The target is a response regulator from Legionella, or possibly one domain of it.

Target sequence: MLNPIRILIVEDTRIAQLVVKAYMTHLGCIVDIAEDGKSAIENTTQTRYDLILMDIGLGDGPNGFEVTQYIKTHNALNKDTPIIALTSHGDSDIRQKAADAGMILFLRKPFTTAYAQQVMDYLKSHSLAK

Starting binder: DDEIRGEVASFMDIVREWYALNGLDLDDIAEEFEELVEAADEGDEDEVIEIMERVLELMQANL

Structure prediction before any mutation:
């Protein structure tokens, strides 16, 4: 049987978590939520994800850039998992930092139908290529 | 306030799309949508969260 698509949402704001959860549930995905960078590291150490949606501004503790860098360098399960930035701020400095950390897309909150299509397009092209 | 209203609008868009694609009747969730818009207009974040959680439970119950 095919494994279901499993998504991690890293987001400290409950309303934003619920918006993204609604979109990913619509796509038929299994959704896990990490409320901060520490929880994200714990989840990615224990579970392999097909995609990670990463809020840059995670409050106290490691931020989304630091979490991404850690996953990419230390995590056997998720070092190759696509990580997409999702943030309220979109200045060019933040976009460059996301690219430097290895995030494959940069999206502005709120999550939308158009963004869901971009995510599906990415997963389809990379999943089918394997 | 404006941030909450934007998030609520996006949430309602995907819920409408989900209901339409699964052949579900939007009248079944109309009261929740009215309450959600009102809570967002008032900036009542706790009420927005409570209603959104209720809506997600309804969506999952119909799967």
């Amino acid at each position: 049987m095919l494994n279901p698509i499993r998504i991690l949402i890293v987001e400290d704001t409950r309303i934003a978590q619920l918006v993204v959860k609604a979109y990913m549930t619509h796509l038929g995905c299994i959704v896990d939520i990490a409320e901060d960078g520490k929880s994200a590291i714990e989840n990615t150490t224990q579970t392999r994800y097909d995609l990670i949606l990463m809020d840059i501004g995670l409050g106290d503790g490691p931020n989304g850039f630091e979490v991404t860098q850690y996953i990419k360098t230390h995590n056997a399960l998720n070092k190759d998992t696509p990580i997409i930035a999702l943030t309220s701020h979109g200045d060019s400095d933040i976009r460059q930092k996301a690219a430097d950390a290895g995030m494959i897309l940069f999206l502005r909150k709120p999550f939308t139908t158009a963004y869901a299509q971009q995510v599906m397009d990415y997963l389809k092209s990379h999943s089918l290529a394997k | 306030d404006d941030e909450i209203r934007g998030e609520v609008a996006s949430f309602m868009d995907i819920v409408r799309e989900w209901y339409a694609l699964n052949g579900l009747d939007l009248d079944d969730i109309a009261e929740e949508f009215e309450e959600l818009v009102e809570a967002a207009d008032e900036g009542d974040e706790d009420e927005v969260i409570e209603i959104m959680e209720r809506v997600l439970e309804l969506m999952q119950a119909n799967l």

Nothing here is tested in the lab: the structures and all effects on binding are computed predictions.

The starting binder is the first reference, the design to beat. What does L56I do in its third helix, where L56 packs against target L18 and A22?

The result is a much poorer predicted binder. I56 keeps both partners, but binder E3 loses its hydrogen bond to target S88, and binder S10 loses its backbone hydrogen bond with target Y23 and its packing on P110. Branching closer to the backbone may shift how the binder sits.

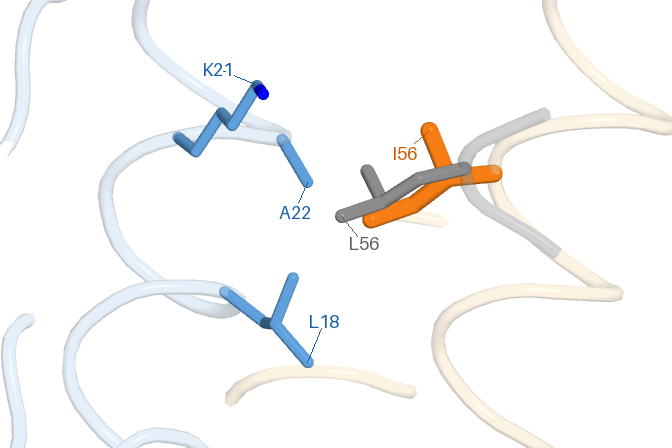
L56I beside target L18, K21 and A22, with the old side chain gray, the new one orange and target residues blue. Only one of the repeated predictions is pictured each time, with dashes for its possible hydrogen bonds; the discussion ignores those that don't recur across predictions.

In the first helix, binder E3 hydrogen-bonds to target S88. How does E3N fare?

It is expected to hurt badly. N3 finds no lasting partner, and binder E7 and S10 slip off target P110. The shorter, neutral side chain probably cannot hold this end in place.

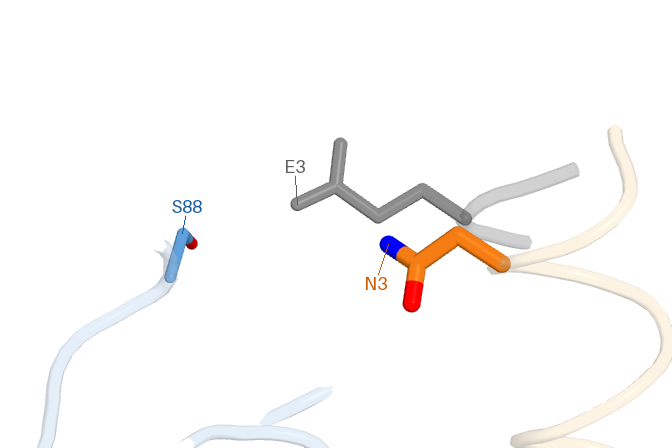
E3N with target S88.

Binder E7 lies against target I15, A16, V19 and P110; S10 hydrogen-bonds to Y23 and the F111 backbone and touches P110; F11 covers V19 and A22. What follows from E7D, S10D and F11I together?

The variant is predicted to bind far more weakly. It has no reliable placement on the target. Smaller side chains at 7 and 11 and a new charge at 10 could each be responsible.

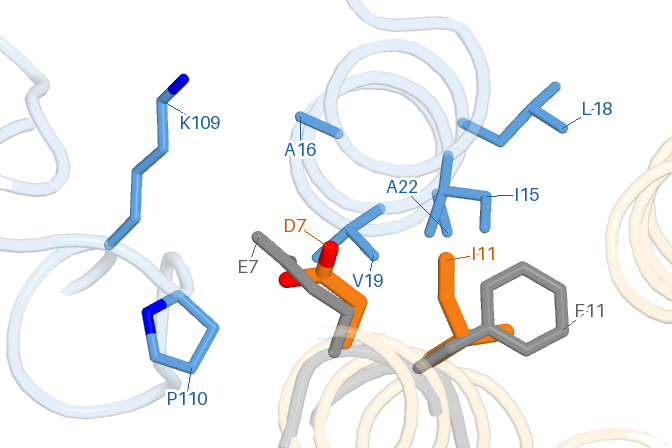
E7D and F11I overlaid on the reference pose, near target I15, V19, A22 and P110.

What about E45A, in the third helix, where binder E45 rests on target I15?

The predicted effect is strongly negative. No dependable binding pose emerges, a bigger change than this modest contact explains.

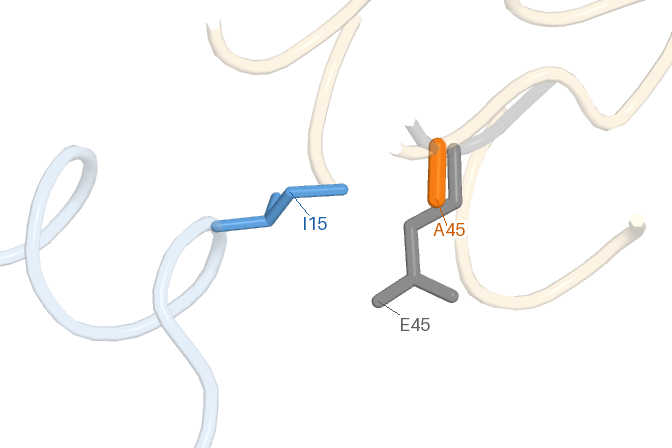
E45A with target I15.

Binder E17, in the first helix, hydrogen-bonds to target T113. Does E17D change anything?

It is expected to be a weaker binder. D17 only grazes target H26 and T113, and binder S10 leaves target P110. The charge is unchanged, so the shorter reach is the likely cause.

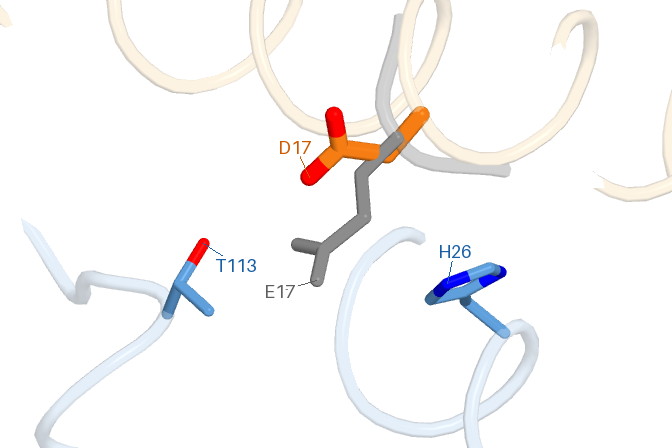
E17D with target H26 and T113.

Binder L21 touches target H26, I49 packs on R14 and I15, and E53 forms a salt bridge with R14 while leaning on L18. How does a round of L21Y, I49L and E53A turn out?

Predicted binding is much weaker. The binder's position becomes uncertain. Alanine cannot form the salt bridge, though the other swaps may share the blame.

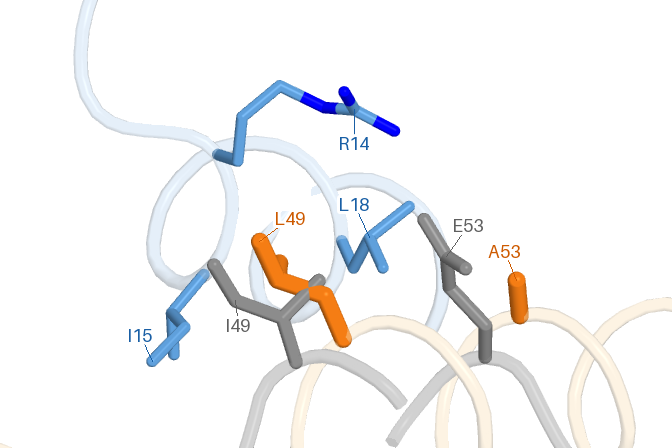
I49L and E53A with target R14, I15 and L18.

What happens with F11M, I14L and L56I, given that binder F11 meets target V19 and A22, I14 meets A22, Y23 and H26, and L56 meets L18 and A22?

This is a poorer predicted binder. All three new residues keep the same partners, so the contacts explain neither the decline nor why it is milder than with L56I alone.

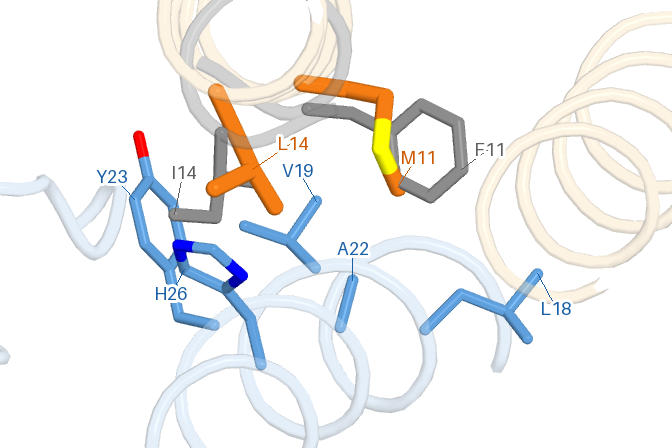
I14L and F11M with target V19, A22, Y23 and H26.

Consider E3L, E7D and F11Y. Binder E3 bonds to target S88, E7 spans I15, A16, V19 and P110, and F11 sits on V19 and A22. What is the effect?

These swaps are expected to hurt greatly. L3 makes no stable contact and D7 retains only target I15, while Y11 adds L18. Binder S10 loses a hydrogen bond to target Y23 and its packing on P110. The first helix's weakened hold plausibly outweighs the added contact.

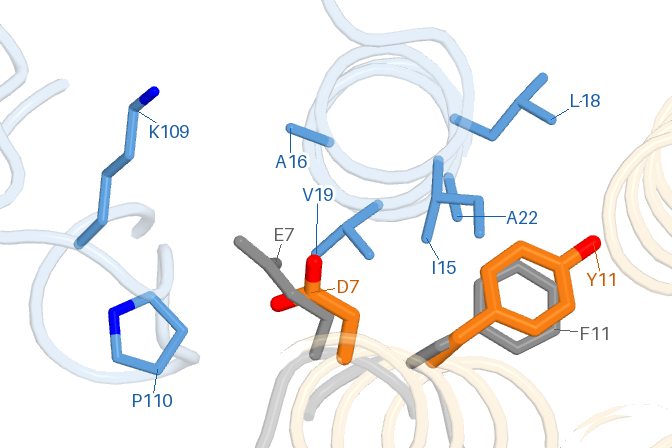
E7D and F11Y with target I15, L18, V19, A22 and P110.

Binder W18 lies on target H26, V48 lies on I15, and Q60 has no regular partner. Where do W18N, V48Y and Q60Y lead?

They give a far poorer predicted binder, with no trustworthy pose. Losing the ring at 18 or crowding target I15 with tyrosine could matter, but this round cannot separate them.

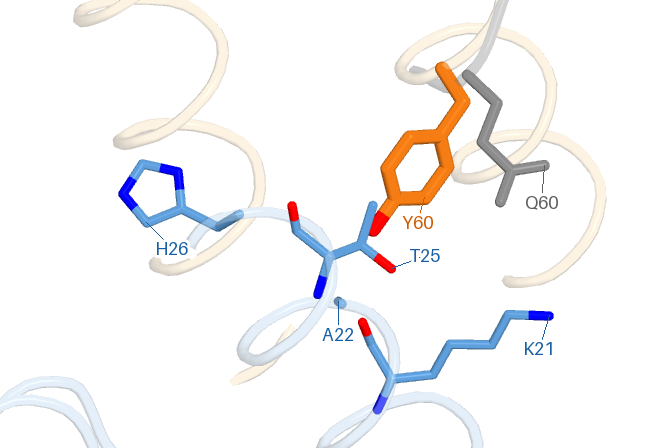
Q60Y overlaid on the reference pose, near target K21, A22, T25 and H26.

How do E3R, E17K and L56A compare with the reference, where binder E3 and E17 hydrogen-bond to target S88 and T113, and L56 packs on L18 and A22?

The predicted effect is large and negative. R3 and A56 make no lasting contact, and K17 merely brushes target H26 and T113. Binder E7 and S10 leave target P110, and S10 loses its bond to F111. Reversed charges and reduced hydrophobic bulk may both contribute.

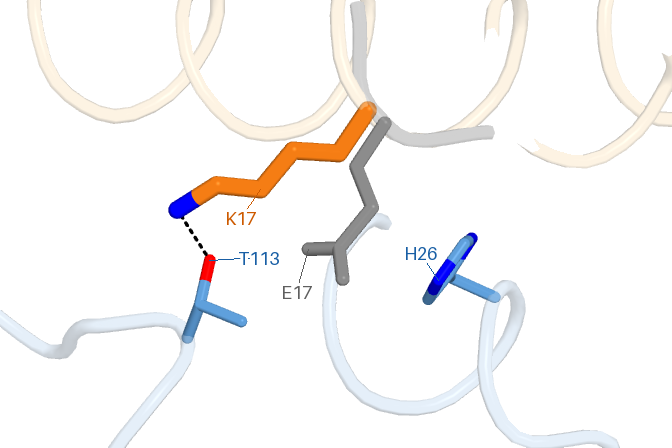
E17K with target H26 and T113.

Binder I14 nestles against target A22, Y23 and H26, E17 bonds to T113, and Q60 has no consistent contact. What comes of I14R, E17W and Q60E?

Much weaker binding is predicted. The model cannot place this variant with confidence. A charged arginine in the hydrophobic spot at 14 is one suspect among the swaps.

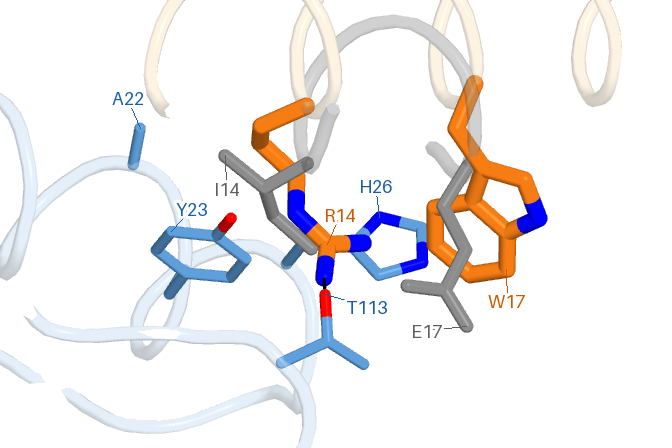
I14R and E17W with target A22, Y23, H26 and T113.

Binder V55, in the third helix, has no regular contact with the target. What does V55A do?

It is predicted to bind more tightly and becomes the reference. A55 has no regular target contact either, so the contacts offer no explanation. Alanine favors helices more than valine does and may steady this one.

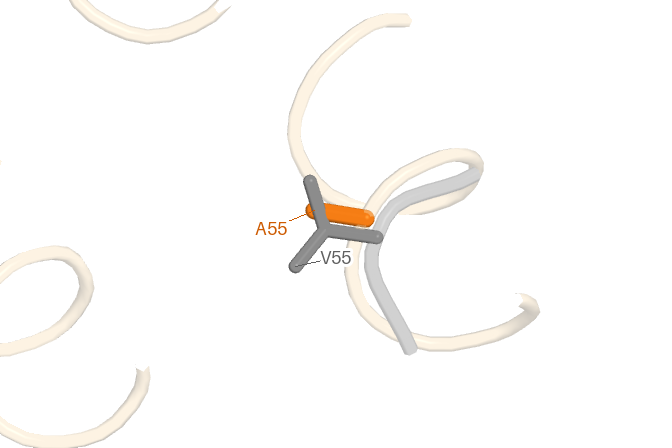
V55A, with no target residue near enough to be drawn.

With A55 carried forward, how does E45L perform where binder E45 touches target I15?

It is expected to be a much weaker binder, and no convincing pose is found. Since alanine also fares poorly here, glutamate's charge or polarity may matter more than nonpolar packing.

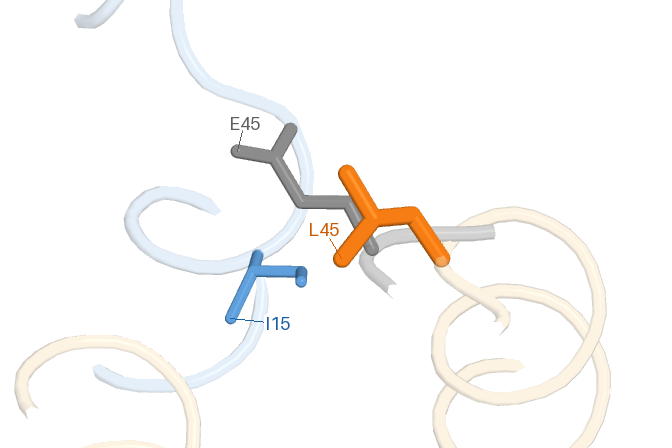
E45L with target I15.

Binder S10 engages target Y23, P110 and F111, F11 packs on V19 and A22, and M59 skims A22. What is the outcome of S10N, F11M and M59L?

Predicted binding weakens sharply. N10 trades its hydrogen bonds for packing on target V19, M11 moves to L18 and A22, and L59 settles on A22. Binder E3 loses target S88, and E7 loses P110. Asparagine may be too large for serine's niche, though it is not tested alone.

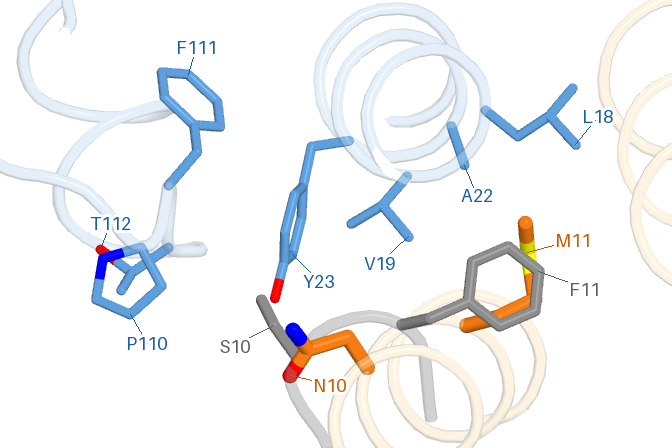
S10N and F11M with target V19, A22, Y23, P110 and F111.

Binder R5 and second-helix E35 have no steady partners, while E7 spans target I15, A16, V19 and P110. How do R5K, E7S and E35Q play out?

The combination is a much poorer predicted binder. K5 and Q35 remain unengaged, and S7 hardly reaches target I15 and V19. Hydrogen bonds from binder E3 to target S88 and from S10 to Y23 disappear. Serine is probably too short for position 7.

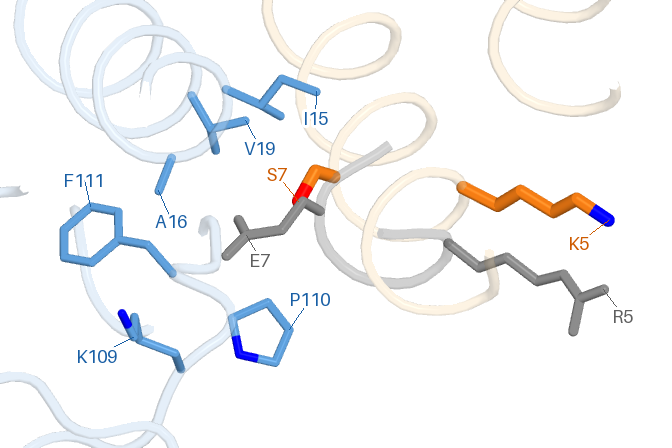
E7S and R5K with target I15, V19 and P110.

What if binder M52, which packs on target I15 and L18 from the third helix, is swapped as M52V?

The swap is expected to hurt severely. No reliable pose remains. Short, branched valine likely cannot fill the space that flexible methionine occupies.

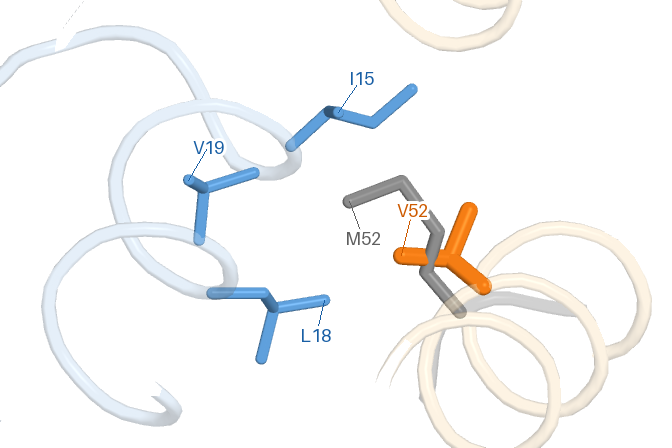
M52V with target I15, L18 and V19.

In the current reference, binder I4 touches target I15, E7 covers I15, A16, V19 and P110, and L56 packs on K21 and A22. What do I4L, E7Q and L56E bring?

The variant is predicted to bind far more weakly. E56 gains a salt bridge with target K21, but L4 scarcely meets I15 and Q7 keeps only I15. Binder E3 loses target S88, and S10 loses P110 and a bond to Y23. The new ion pair apparently cannot offset these losses.

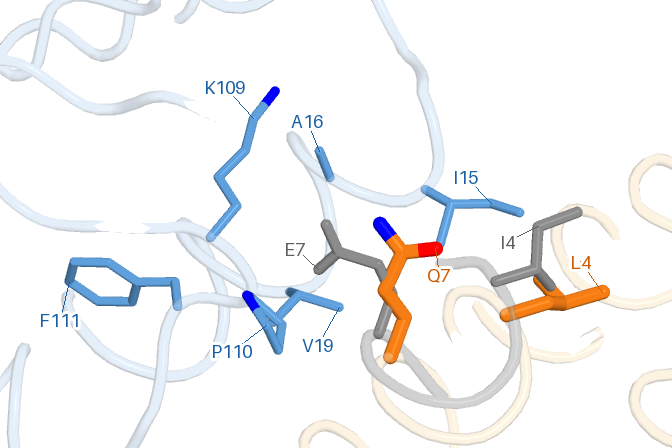
E7Q and I4L with target I15, A16, V19 and P110.

Binder E53 pairs with target R14 and packs on L18. What is the effect of E53Y?

The predicted effect is heavily negative, and the pose is uncertain. Tyrosine, like the earlier alanine, lacks the negative charge, suggesting that the salt bridge matters.

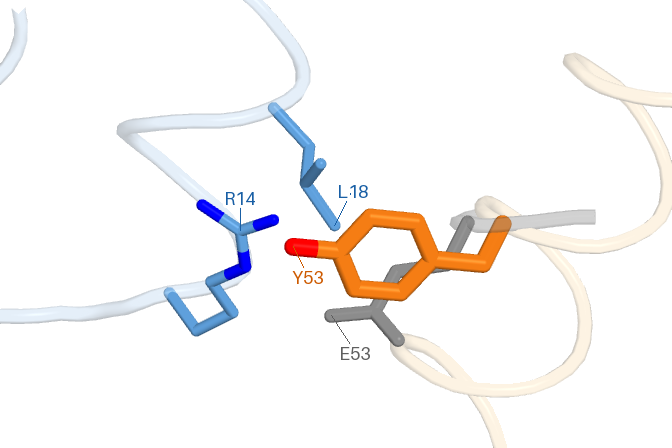
E53Y overlaid on the reference pose, with target R14 and L18.

Binder W18 rests on target H26, A20 has no steady partner, and terminal L63 grazes T25. How do W18F, A20R and L63N fare?

The result is a better predicted binder and the new reference. F18 still packs on target H26, while R20 and N63 make no lasting target contact. A smaller ring may fit better, or the polar residues may suit the binder's surface, but no swap can be credited individually.

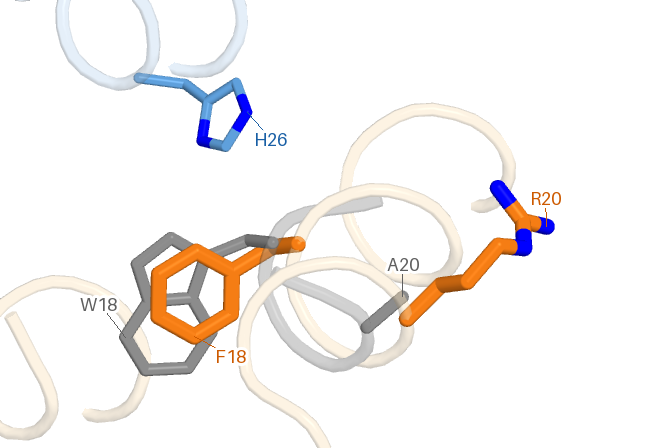
W18F and A20R with target H26.

The best design overall carries W18F, A20R, V55A and L63N, and is a far better predicted binder than the start, with a confidently modelled interface.

Final binder: DDEIRGEVASFMDIVREFYRLNGLDLDDIAEEFEELVEAADEGDEDEVIEIMERALELMQANN

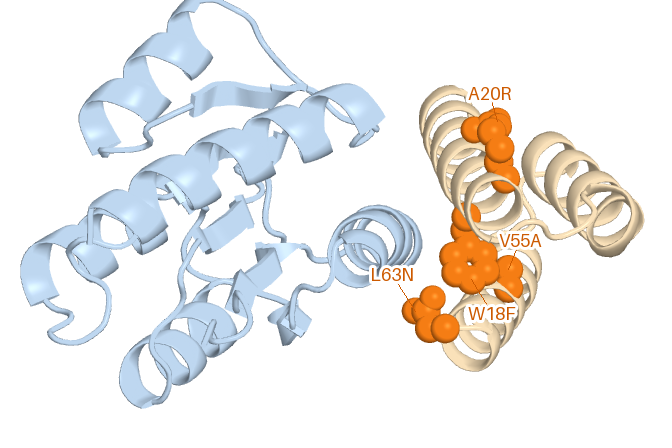
The final complex, with the target pale blue, the binder pale orange and side chains changed from the start as orange spheres.

For this target, the predictions favor close hydrophobic packing along its helix at I15, L18, V19, A22 and Y23, supplied by binder I4, F11, I14, V48, I49, M52 and L56, with an aromatic ring at binder position 18 against target H26. Shape matters: even valine at 52 or isoleucine at 56 is expected to hurt.

Around that core, they favor glutamate at binder position 3 for target S88, at 7 reaching to P110, at 45 beside I15 and at 53 for R14, plus a small serine at 10 bonding to Y23 and the F111 backbone. Glutamate also beats aspartate at 17, although its bond to target T113 is not steady in the final model. The evidence for 7 and 10, as for several core positions, comes only from combined swaps.

The predictions argue against shortening these glutamates, removing their charge or putting charges in the hydrophobic core. The predicted gains come from preserving the core while adjusting its edge and residues with little or no target contact.